The binder covers a patch of helices, strands and loops on dihydroorotate dehydrogenase from Hyphomicrobiales, where hydrophobic side chains lie among charged and polar ones. It is an antibody Fv, numbered sequentially along each chain. Structures and outcomes alike are computed, with no assay behind them.

Target sequence: MTLIFKIVPRTMWQEAVDAGVFKGAPIDLTDGFIHFSTAQQVRETAAKHFSGQTDLLLAAFDAETLGEALIWEPSRGGALFPHLYDDLRPGDAIWVRELPLSDKGTHVFPELDG

Starting design, the first baseline: VH: QVQLQESGPGLVAPSQSLSITCTVSGFSITYINVNWVRQPPGKGLEWLGMIMYKDRKSYNSALKSRLSISKDNSKSQVFLKMNSLHTDDTARYYCARLVSFSQDYWGQGTTLTVSS VL: DIVLTQSPASLSASVGETVTITCRASGNIGIYLAWYQQKQGKSPQLLVYYADELEDGVPSRFSGSGSGTQYSLKINSLQPDDFGSYYCQHSFELPLTFGGGTKLEIK

Predicted complex (target, then binder):
């Protein structure tokens, strides 16, 4: 099992759960795929792309469950990131947990190993 | 190497339709988004629309009723169609690749003149 | 739709000066702002992405800054090759929009 992670606002995730499908956040739709991060990447993702945001969730997925539409592609920094070129089923999440913002302005992560 | 090249009719009469082809090389349009942008003479850039994976599309809100974007992945071609042309549609038309939230490669552009 | 307002619309400066161009967004677009340079008769070229990261090959005298709704492009020590037009564009959500542009002319 190789876990990959999606940071998402609670209201956006709840809408996806109600619909049975997550088609992507606005920035996912702009790039044409759903962005994920690995355990090694996700803290930087939060700091860069979600700085200061509250009411976030962290959803964990098994990369093997997502199939051939999950493609590992370099970002402009050269590191490989998991990109899903398909819709995402919220029910395939391994877990969904809170990603709160601390008083210091950084997000507090749950254990990422499982 | 990444390249994009636009080709179009050059001159078209008002009320007719525009068709411009963007031919690409060095990347696959199956996955990677291609944008259309125009620039009237002496004016700024105007985003027209984008075609994405599985033929998902988005269009400029003011022009949506007149625009159609399509692609042929096997030919590495993206097509822009605009109906009911006005003289105000005279512009240079570009295609550009969108990767990581920005247009990193642009075609040279092709000029469309709408004149009677 | 998110509207980007660039200022100034035009700017005259001499070689060796430092200039700053601003872009204001009508809604929060985070870091999803890019800057493009267009020299007369040429296609636009990407300068800055993610608000403050330089595209490969762009001289370090260019710098971007900002987040949220306020962004700037700074050009230190202007060179003759820097004169032309500059555009901001957001990619936060569809539809994408460009700013109105800033024409930088030699004084």
């Amino acid at each position: 099992m190789t876990l990959i992670f999606k940071i998402v606002p609670r209201t956006m995730w709840q809408e996806a759960v109600d619909a049975g499908v997550f088609k992507g956040a606005p920035i996912d739709l702009t790039d044409g795929f759903i962005h994920f991060s690995t355990a090694q990447q996700v803290r930087e993702t939060a700091a860069k792309h979600f700085s200061g945001q509250t009411d976030l969730l962290l959803a964990a997925f098994d990369a093997e469950t997502l199939g051939e539409a999950l493609i590992w592609e370099p970002s402009r920094g050269g590191a490989l990131f998991p990109h899903l070129y398909d819709d995402l089923r919220p029910g395939d999440a391994i877990w969904v947990r809170e990603l709160p913002l601390s008083d210091k302005g950084t997000h507090v992560f749950p254990e990422l190993d499982g | 190497q990444v390249q994009l090249q636009e080709s179009g009719p050059g001159l078209v009469a008002p009320s007719q339709s525009l068709s411009i082809t963007c031919t690409v090389s060095g990347f696959s349009i199956t996955y990677i988004n291609v944008n259309w942008v125009r620039q009237p003479p002496g004016k700024g850039l105007e985003w027209l629309g984008m075609i994405m994976y599985k033929d998902r599309k988005s269009y400029n809100s003011a022009l949506k009723s007149r625009l159609s974007i399509s692609k042929d992945n096997s030919k590495s071609q993206v097509f822009l169609k605009m109906n009911s042309l006005h003289t105000d549609d005279t512009a240079r038309y570009y295609c550009a690749r969108l990767v990581s939230f920005s247009q990193d490669y642009w075609g040279q552009g092709t000029t469309l003149t709408v004149s009677s | 739709d998110i509207v980007l307002t660039q200022s100034p619309a035009s700017l005259s400066a001499s070689v060796g000066e430092t200039v700053t161009i601003t872009c204001r967004a009508s809604g929060n677009i985070g870091i999803y702002l890019a800057w493009y340079q267009q020299k007369q008769g040429k296609s636009p070229q990407l300068l800055v992405y993610y608000a403050d990261e330089l595209e490969d090959g762009v001289p370090s005298r260019f710098s971007g800054s900002g987040s949220g709704t306020q962004y700037s492009l700074k050009i230190n020590s202007l060179q003759p090759d820097d004169f032309g037009s500059y555009y901001c564009q957001h990619s936060f959500e569809l539809p994408l929009t460009f700013g109105g542009g800033t024409k930088l002319e030699i004084k």

## Variant 1

Do heavy-chain S100K and light-chain E93Y and L94T affect predicted binding at all?

Result: Yes, they weaken it, and the baseline stays. Originally, heavy-chain S100 rests against target R76 and light-chain L94 against target L29, while light-chain E93 makes little contact. The variant cannot be placed reliably. Lysine beside arginine may cause repulsion, but that mutation is not tested alone.

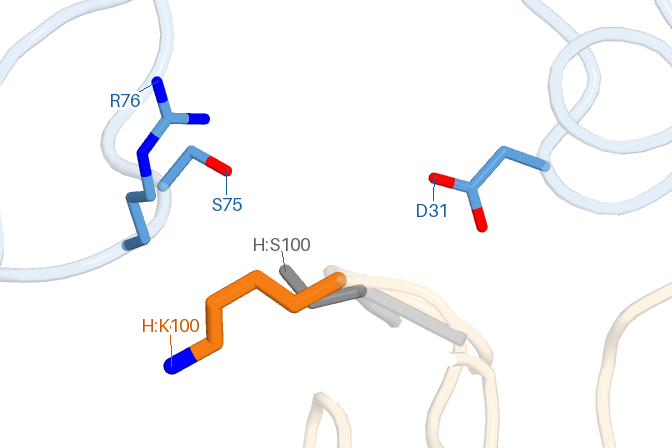
Heavy-chain S100K near target D31, S75 and R76, with the old side chain gray, the new one orange and target residues blue. Here and below, any dashes link polar atoms that lie close in one sampled model; the text goes by what most predictions agree on, which may be fewer bonds.

## Variant 2

Do heavy-chain Y31R and Y53H make a better predicted binder than the baseline?

Result: Yes, a far better one, and both are carried forward. In CDR-H1, arginine keeps tyrosine's packing against target I71 and Y85 and adds a salt bridge to target E73. In CDR-H2, histidine still meets target Y85. The new charge pair is a plausible cause, though either mutation could contribute.

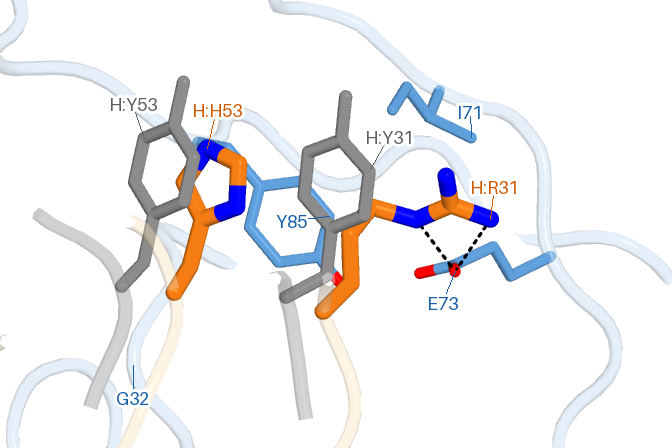
Heavy-chain Y31R and Y53H with target G32, I71, E73 and Y85.

## Variant 3

Is predicted binding preserved, improved or reduced by heavy-chain N33G and F101L with light-chain E53D?

Result: Greatly reduced, so the baseline stands. Beforehand, heavy-chain N33 hydrogen-bonds to the target D31 backbone, heavy-chain F101 lies against target I27, T30, D31 and H35, and light-chain E53 pairs with target K48. Smaller replacements may fall short of these partners, but no dependable pose emerges to show it.

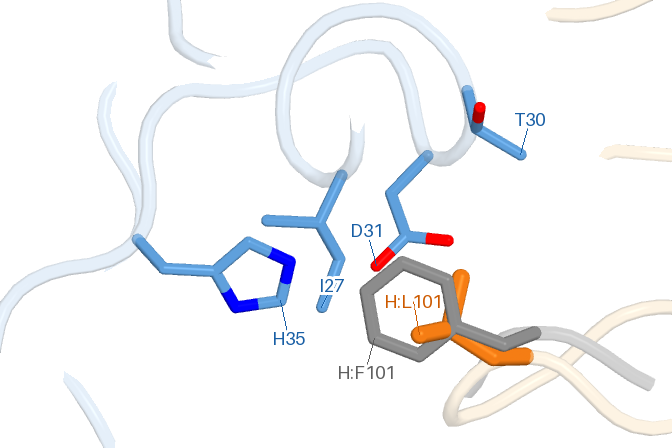
Heavy-chain F101L among target I27, T30, D31 and H35.

## Variant 4

Does light-chain L94P loosen the binder's modelled hold?

Result: Yes, sharply, and it is discarded. The CDR-L3 leucine contacts target L29 and T30, whereas proline only grazes T30. Light-chain L96 gains contact with that threonine, apparently without compensating. Proline's shorter reach or constrained backbone may be responsible.

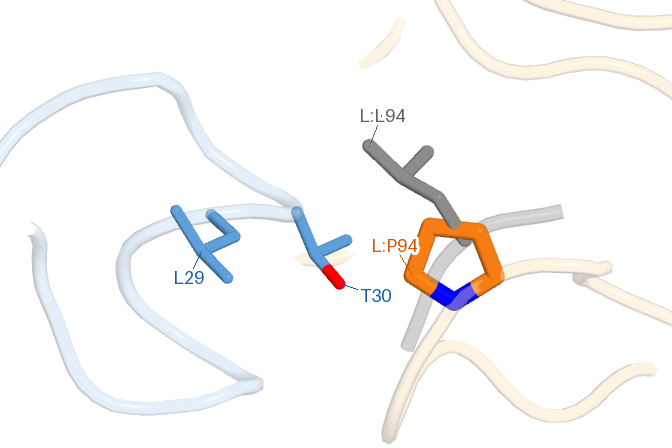
Light-chain L94P beside target L29 and T30.

## Variant 5

With heavy-chain R56Y and L98T and light-chain Y32H, is the binder predicted to be less sticky?

Result: Yes, much less, and the baseline remains. There, heavy-chain R56 hydrogen-bonds to the target G32 backbone and heavy-chain L98 brushes target T30. Light-chain Y32 sits against target I27 and H49, hydrogen-bonding to the latter. The variant's placement is uncertain, so the damage cannot be traced.

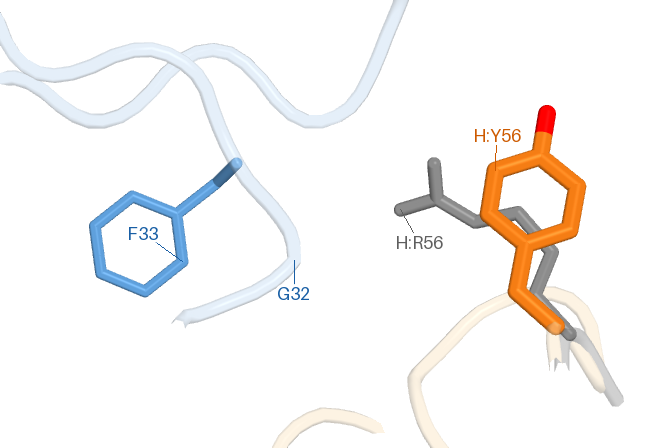
Heavy-chain R56Y, overlaid on the earlier design's pose, near target G32 and F33.

## Variant 6

Do heavy-chain R31Y and light-chain Y49R and E55P leave predicted affinity intact?

Result: No, it drops steeply, and none is kept. The mutations remove the charges that pair heavy-chain R31 with target E73 and light-chain E55 with target R76. They also put a positive charge where light-chain framework residue Y49 meets that arginine. Poorer charge matching is a reasonable inference, although no reliable pose supports it.

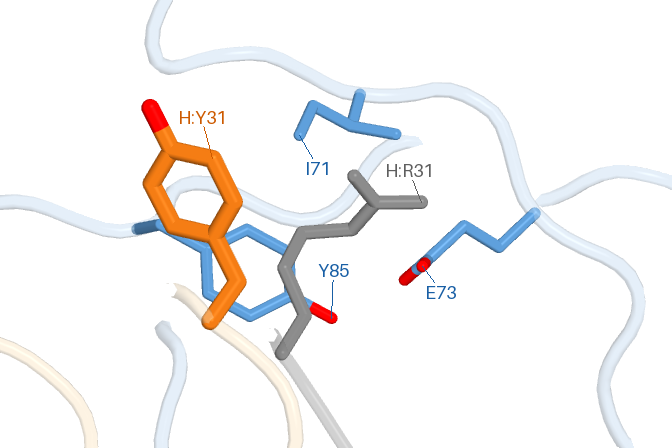
Heavy-chain R31Y with target I71, E73 and Y85.

## Variant 7

Do heavy-chain V99A and S102T with light-chain Y32F do anything to computed binding?

Result: Yes, they weaken it, leaving the baseline in place. Heavy-chain position 99 loses its backbone hydrogen bond to target R76, while heavy-chain T102 keeps serine's bond to it. Light-chain F32 retains the packing but lacks the hydroxyl that bonds to target H49, and light-chain Y50 also loses contact with that histidine. Either missing hydrogen bond could matter.

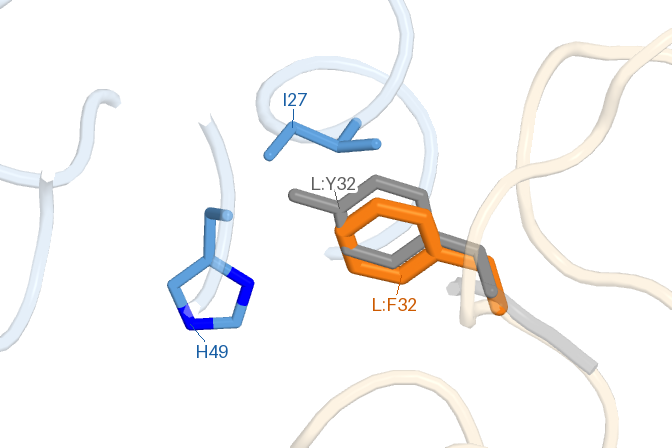
Light-chain Y32F beside target I27 and H49.

## Variant 8

Is the light-chain I31D version a better predicted binder than the baseline?

Result: No, it is far poorer and is set aside. The CDR-L1 isoleucine leans on target K48. Aspartate might seem a natural partner for lysine, yet the variant finds no convincing pose. This position may need hydrophobic contact with lysine's carbon chain.

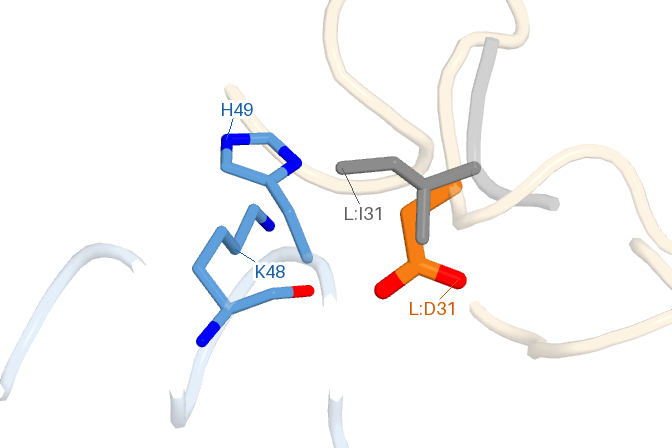
Light-chain I31D near target K48 and H49.

## Variant 9

Is modelled binding preserved, improved or reduced following light-chain Y32L?

Result: Heavily reduced, so tyrosine stays. Its ring contacts target I27 and H49, and it hydrogen-bonds to the histidine. Leucine has neither ring nor hydroxyl, which probably explains the loss, though its own contacts cannot be established.

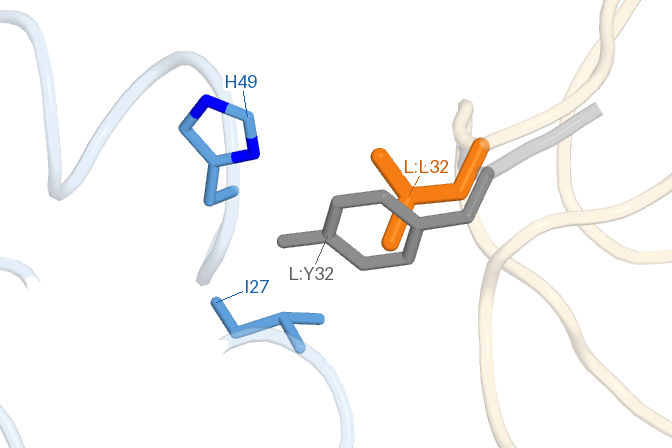
Light-chain Y32L with target I27 and H49.

## Variant 10

Does heavy-chain S100D reduce the predicted hold on the target?

Result: No, the hold becomes firmer, and this is the new baseline. In CDR-H3, serine simply rests against target R76. Aspartate keeps that contact, adding a salt bridge to the arginine and a hydrogen bond to its backbone. Charge complementarity would explain this gain and fit the earlier setback involving lysine here.

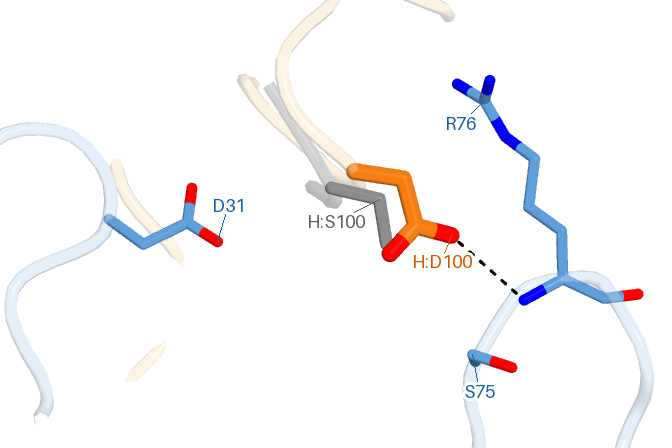
Heavy-chain S100D near target D31, S75 and R76.

## Variant 11

With heavy-chain M52L and light-chain I31L and L94V, does the modelled binder become less sticky?

Result: Yes, far less, and the baseline holds. Heavy-chain L52 settles against target G32, which methionine only skims. However, light-chain L31 keeps target K48 but loses H49, and light-chain V94 scarcely reaches target T30. Contacts elsewhere are both gained and lost, so poorer light-chain packing is only a tentative explanation.

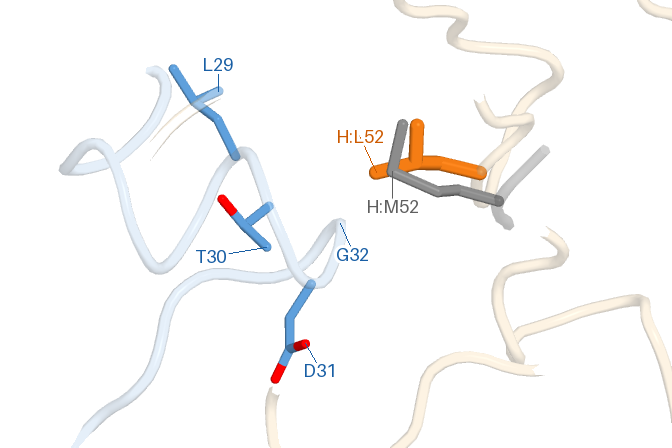
Heavy-chain M52L beside target L29, T30, D31 and G32.

## Variant 12

Do heavy-chain V34I and light-chain G30F and F92Y leave computed affinity unchanged?

Result: No, it increases, and all three join the baseline. Light-chain F30 reaches target Q53, where glycine has no lasting contact. Light-chain Y92 keeps the packing against target P26 and I27 and gains backbone hydrogen bonds with target I27 and T30. Heavy-chain position 34 stays off the interface, while heavy-chain N33 loses its bond to target T30. The light-chain gains look helpful, but neither is isolated.

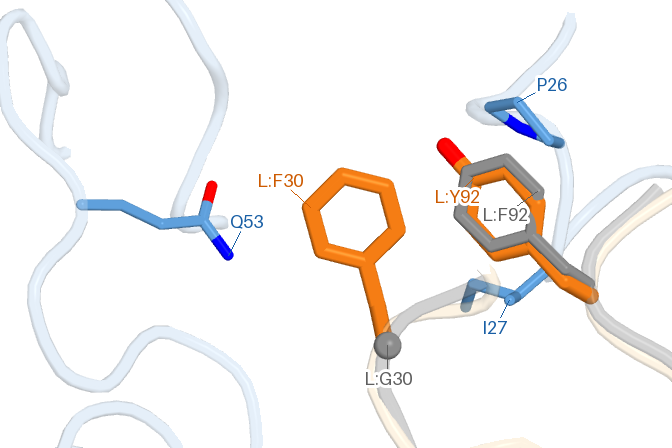
Light-chain F92Y and G30F with target P26, I27 and Q53.

## Variant 13

Do heavy-chain D55S, F101L and Q103L have any effect on predicted binding?

Result: Yes, they strengthen it and enter the baseline. Heavy-chain L101 keeps target I27, T30 and D31 but gives up H35. The other two positions make no stable target contact before or after. Heavy-chain N33 regains its bond to target T30, and light-chain I31 gains contact with target H49. These shifts do not clearly explain the improvement, but they show that F101L, also part of variant 3, is tolerated in this setting.

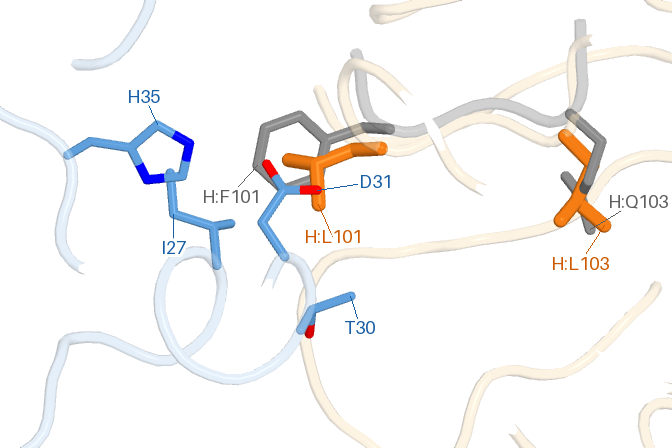
Heavy-chain F101L and Q103L with target I27, T30, D31 and H35.

## Variant 14

Does light-chain Y32L make a better predicted binder on this updated baseline?

Result: No, a much poorer one, and tyrosine is retained. Leucine still touches target I27, but the hydrogen bond to target H49 disappears. This suggests that hydrophobic contact alone is insufficient here.

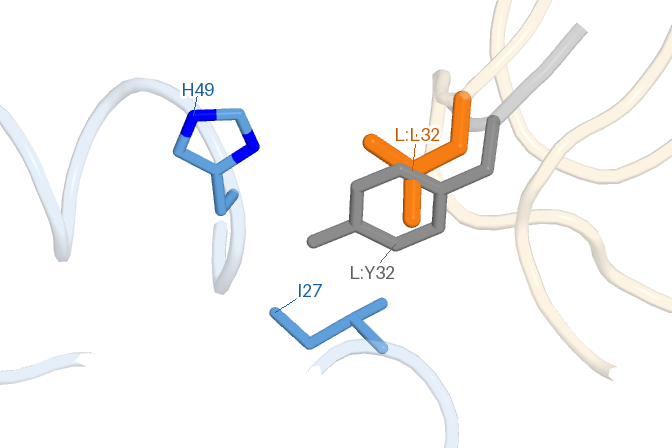
Light-chain Y32L near target I27 and H49.

## Variant 15

Is predicted binding preserved, improved or reduced after light-chain Y50I and L94F?

Result: Roughly preserved, and the baseline is unchanged. Light-chain position 50 trades target H49 for K48, while light-chain F94 keeps target T30 and adds L29. Elsewhere, backbone hydrogen bonds rearrange and light-chain Y92 loses target I27. The gains and losses may cancel.

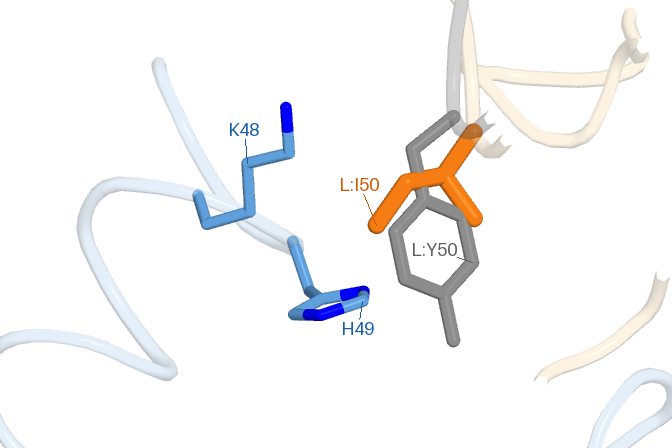
Light-chain Y50I beside target K48 and H49.

## The resulting design

Variant 13 is the best overall, predicted to bind far better than the start. It carries heavy-chain Y31R, V34I, Y53H, D55S, S100D, F101L and Q103L, plus light-chain G30F and F92Y.

Final sequence: VH: QVQLQESGPGLVAPSQSLSITCTVSGFSITRININWVRQPPGKGLEWLGMIMHKSRKSYNSALKSRLSISKDNSKSQVFLKMNSLHTDDTARYYCARLVDLSLDYWGQGTTLTVSS VL: DIVLTQSPASLSASVGETVTITCRASGNIFIYLAWYQQKQGKSPQLLVYYADELEDGVPSRFSGSGSGTQYSLKINSLQPDDFGSYYCQHSYELPLTFGGGTKLEIK

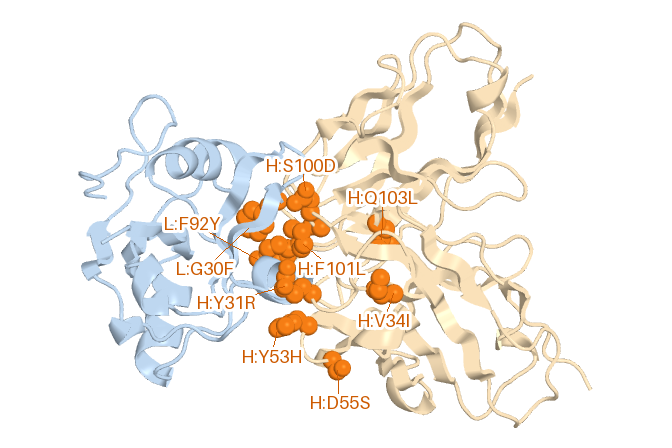
The whole final complex, with the target pale blue, the binder pale orange and side chains that differ from the start as orange spheres.

## What does this target want from a binder?

The predictions favor matched charges. Target R76 suits aspartate at heavy-chain 100, the only improvement isolated to one mutation, alongside light-chain E55. Heavy-chain R31 pairs with target E73 while covering target I71 and Y85, and light-chain E53 pairs with target K48.

Against the target's helices, they favor tyrosine at light-chain 32 for packing and hydrogen bonding, isoleucine at light-chain 31, and a sizeable hydrophobic residue such as leucine at light-chain 94 and heavy-chain 101. Aromatic light-chain F30 and Y92 also appear suitable, though they arrive as part of a group.

The predictions argue against leucine at light-chain 32, aspartate at light-chain 31 and proline at light-chain 94. Less directly, they discourage other short side chains at that last position and added positive charge near target R76.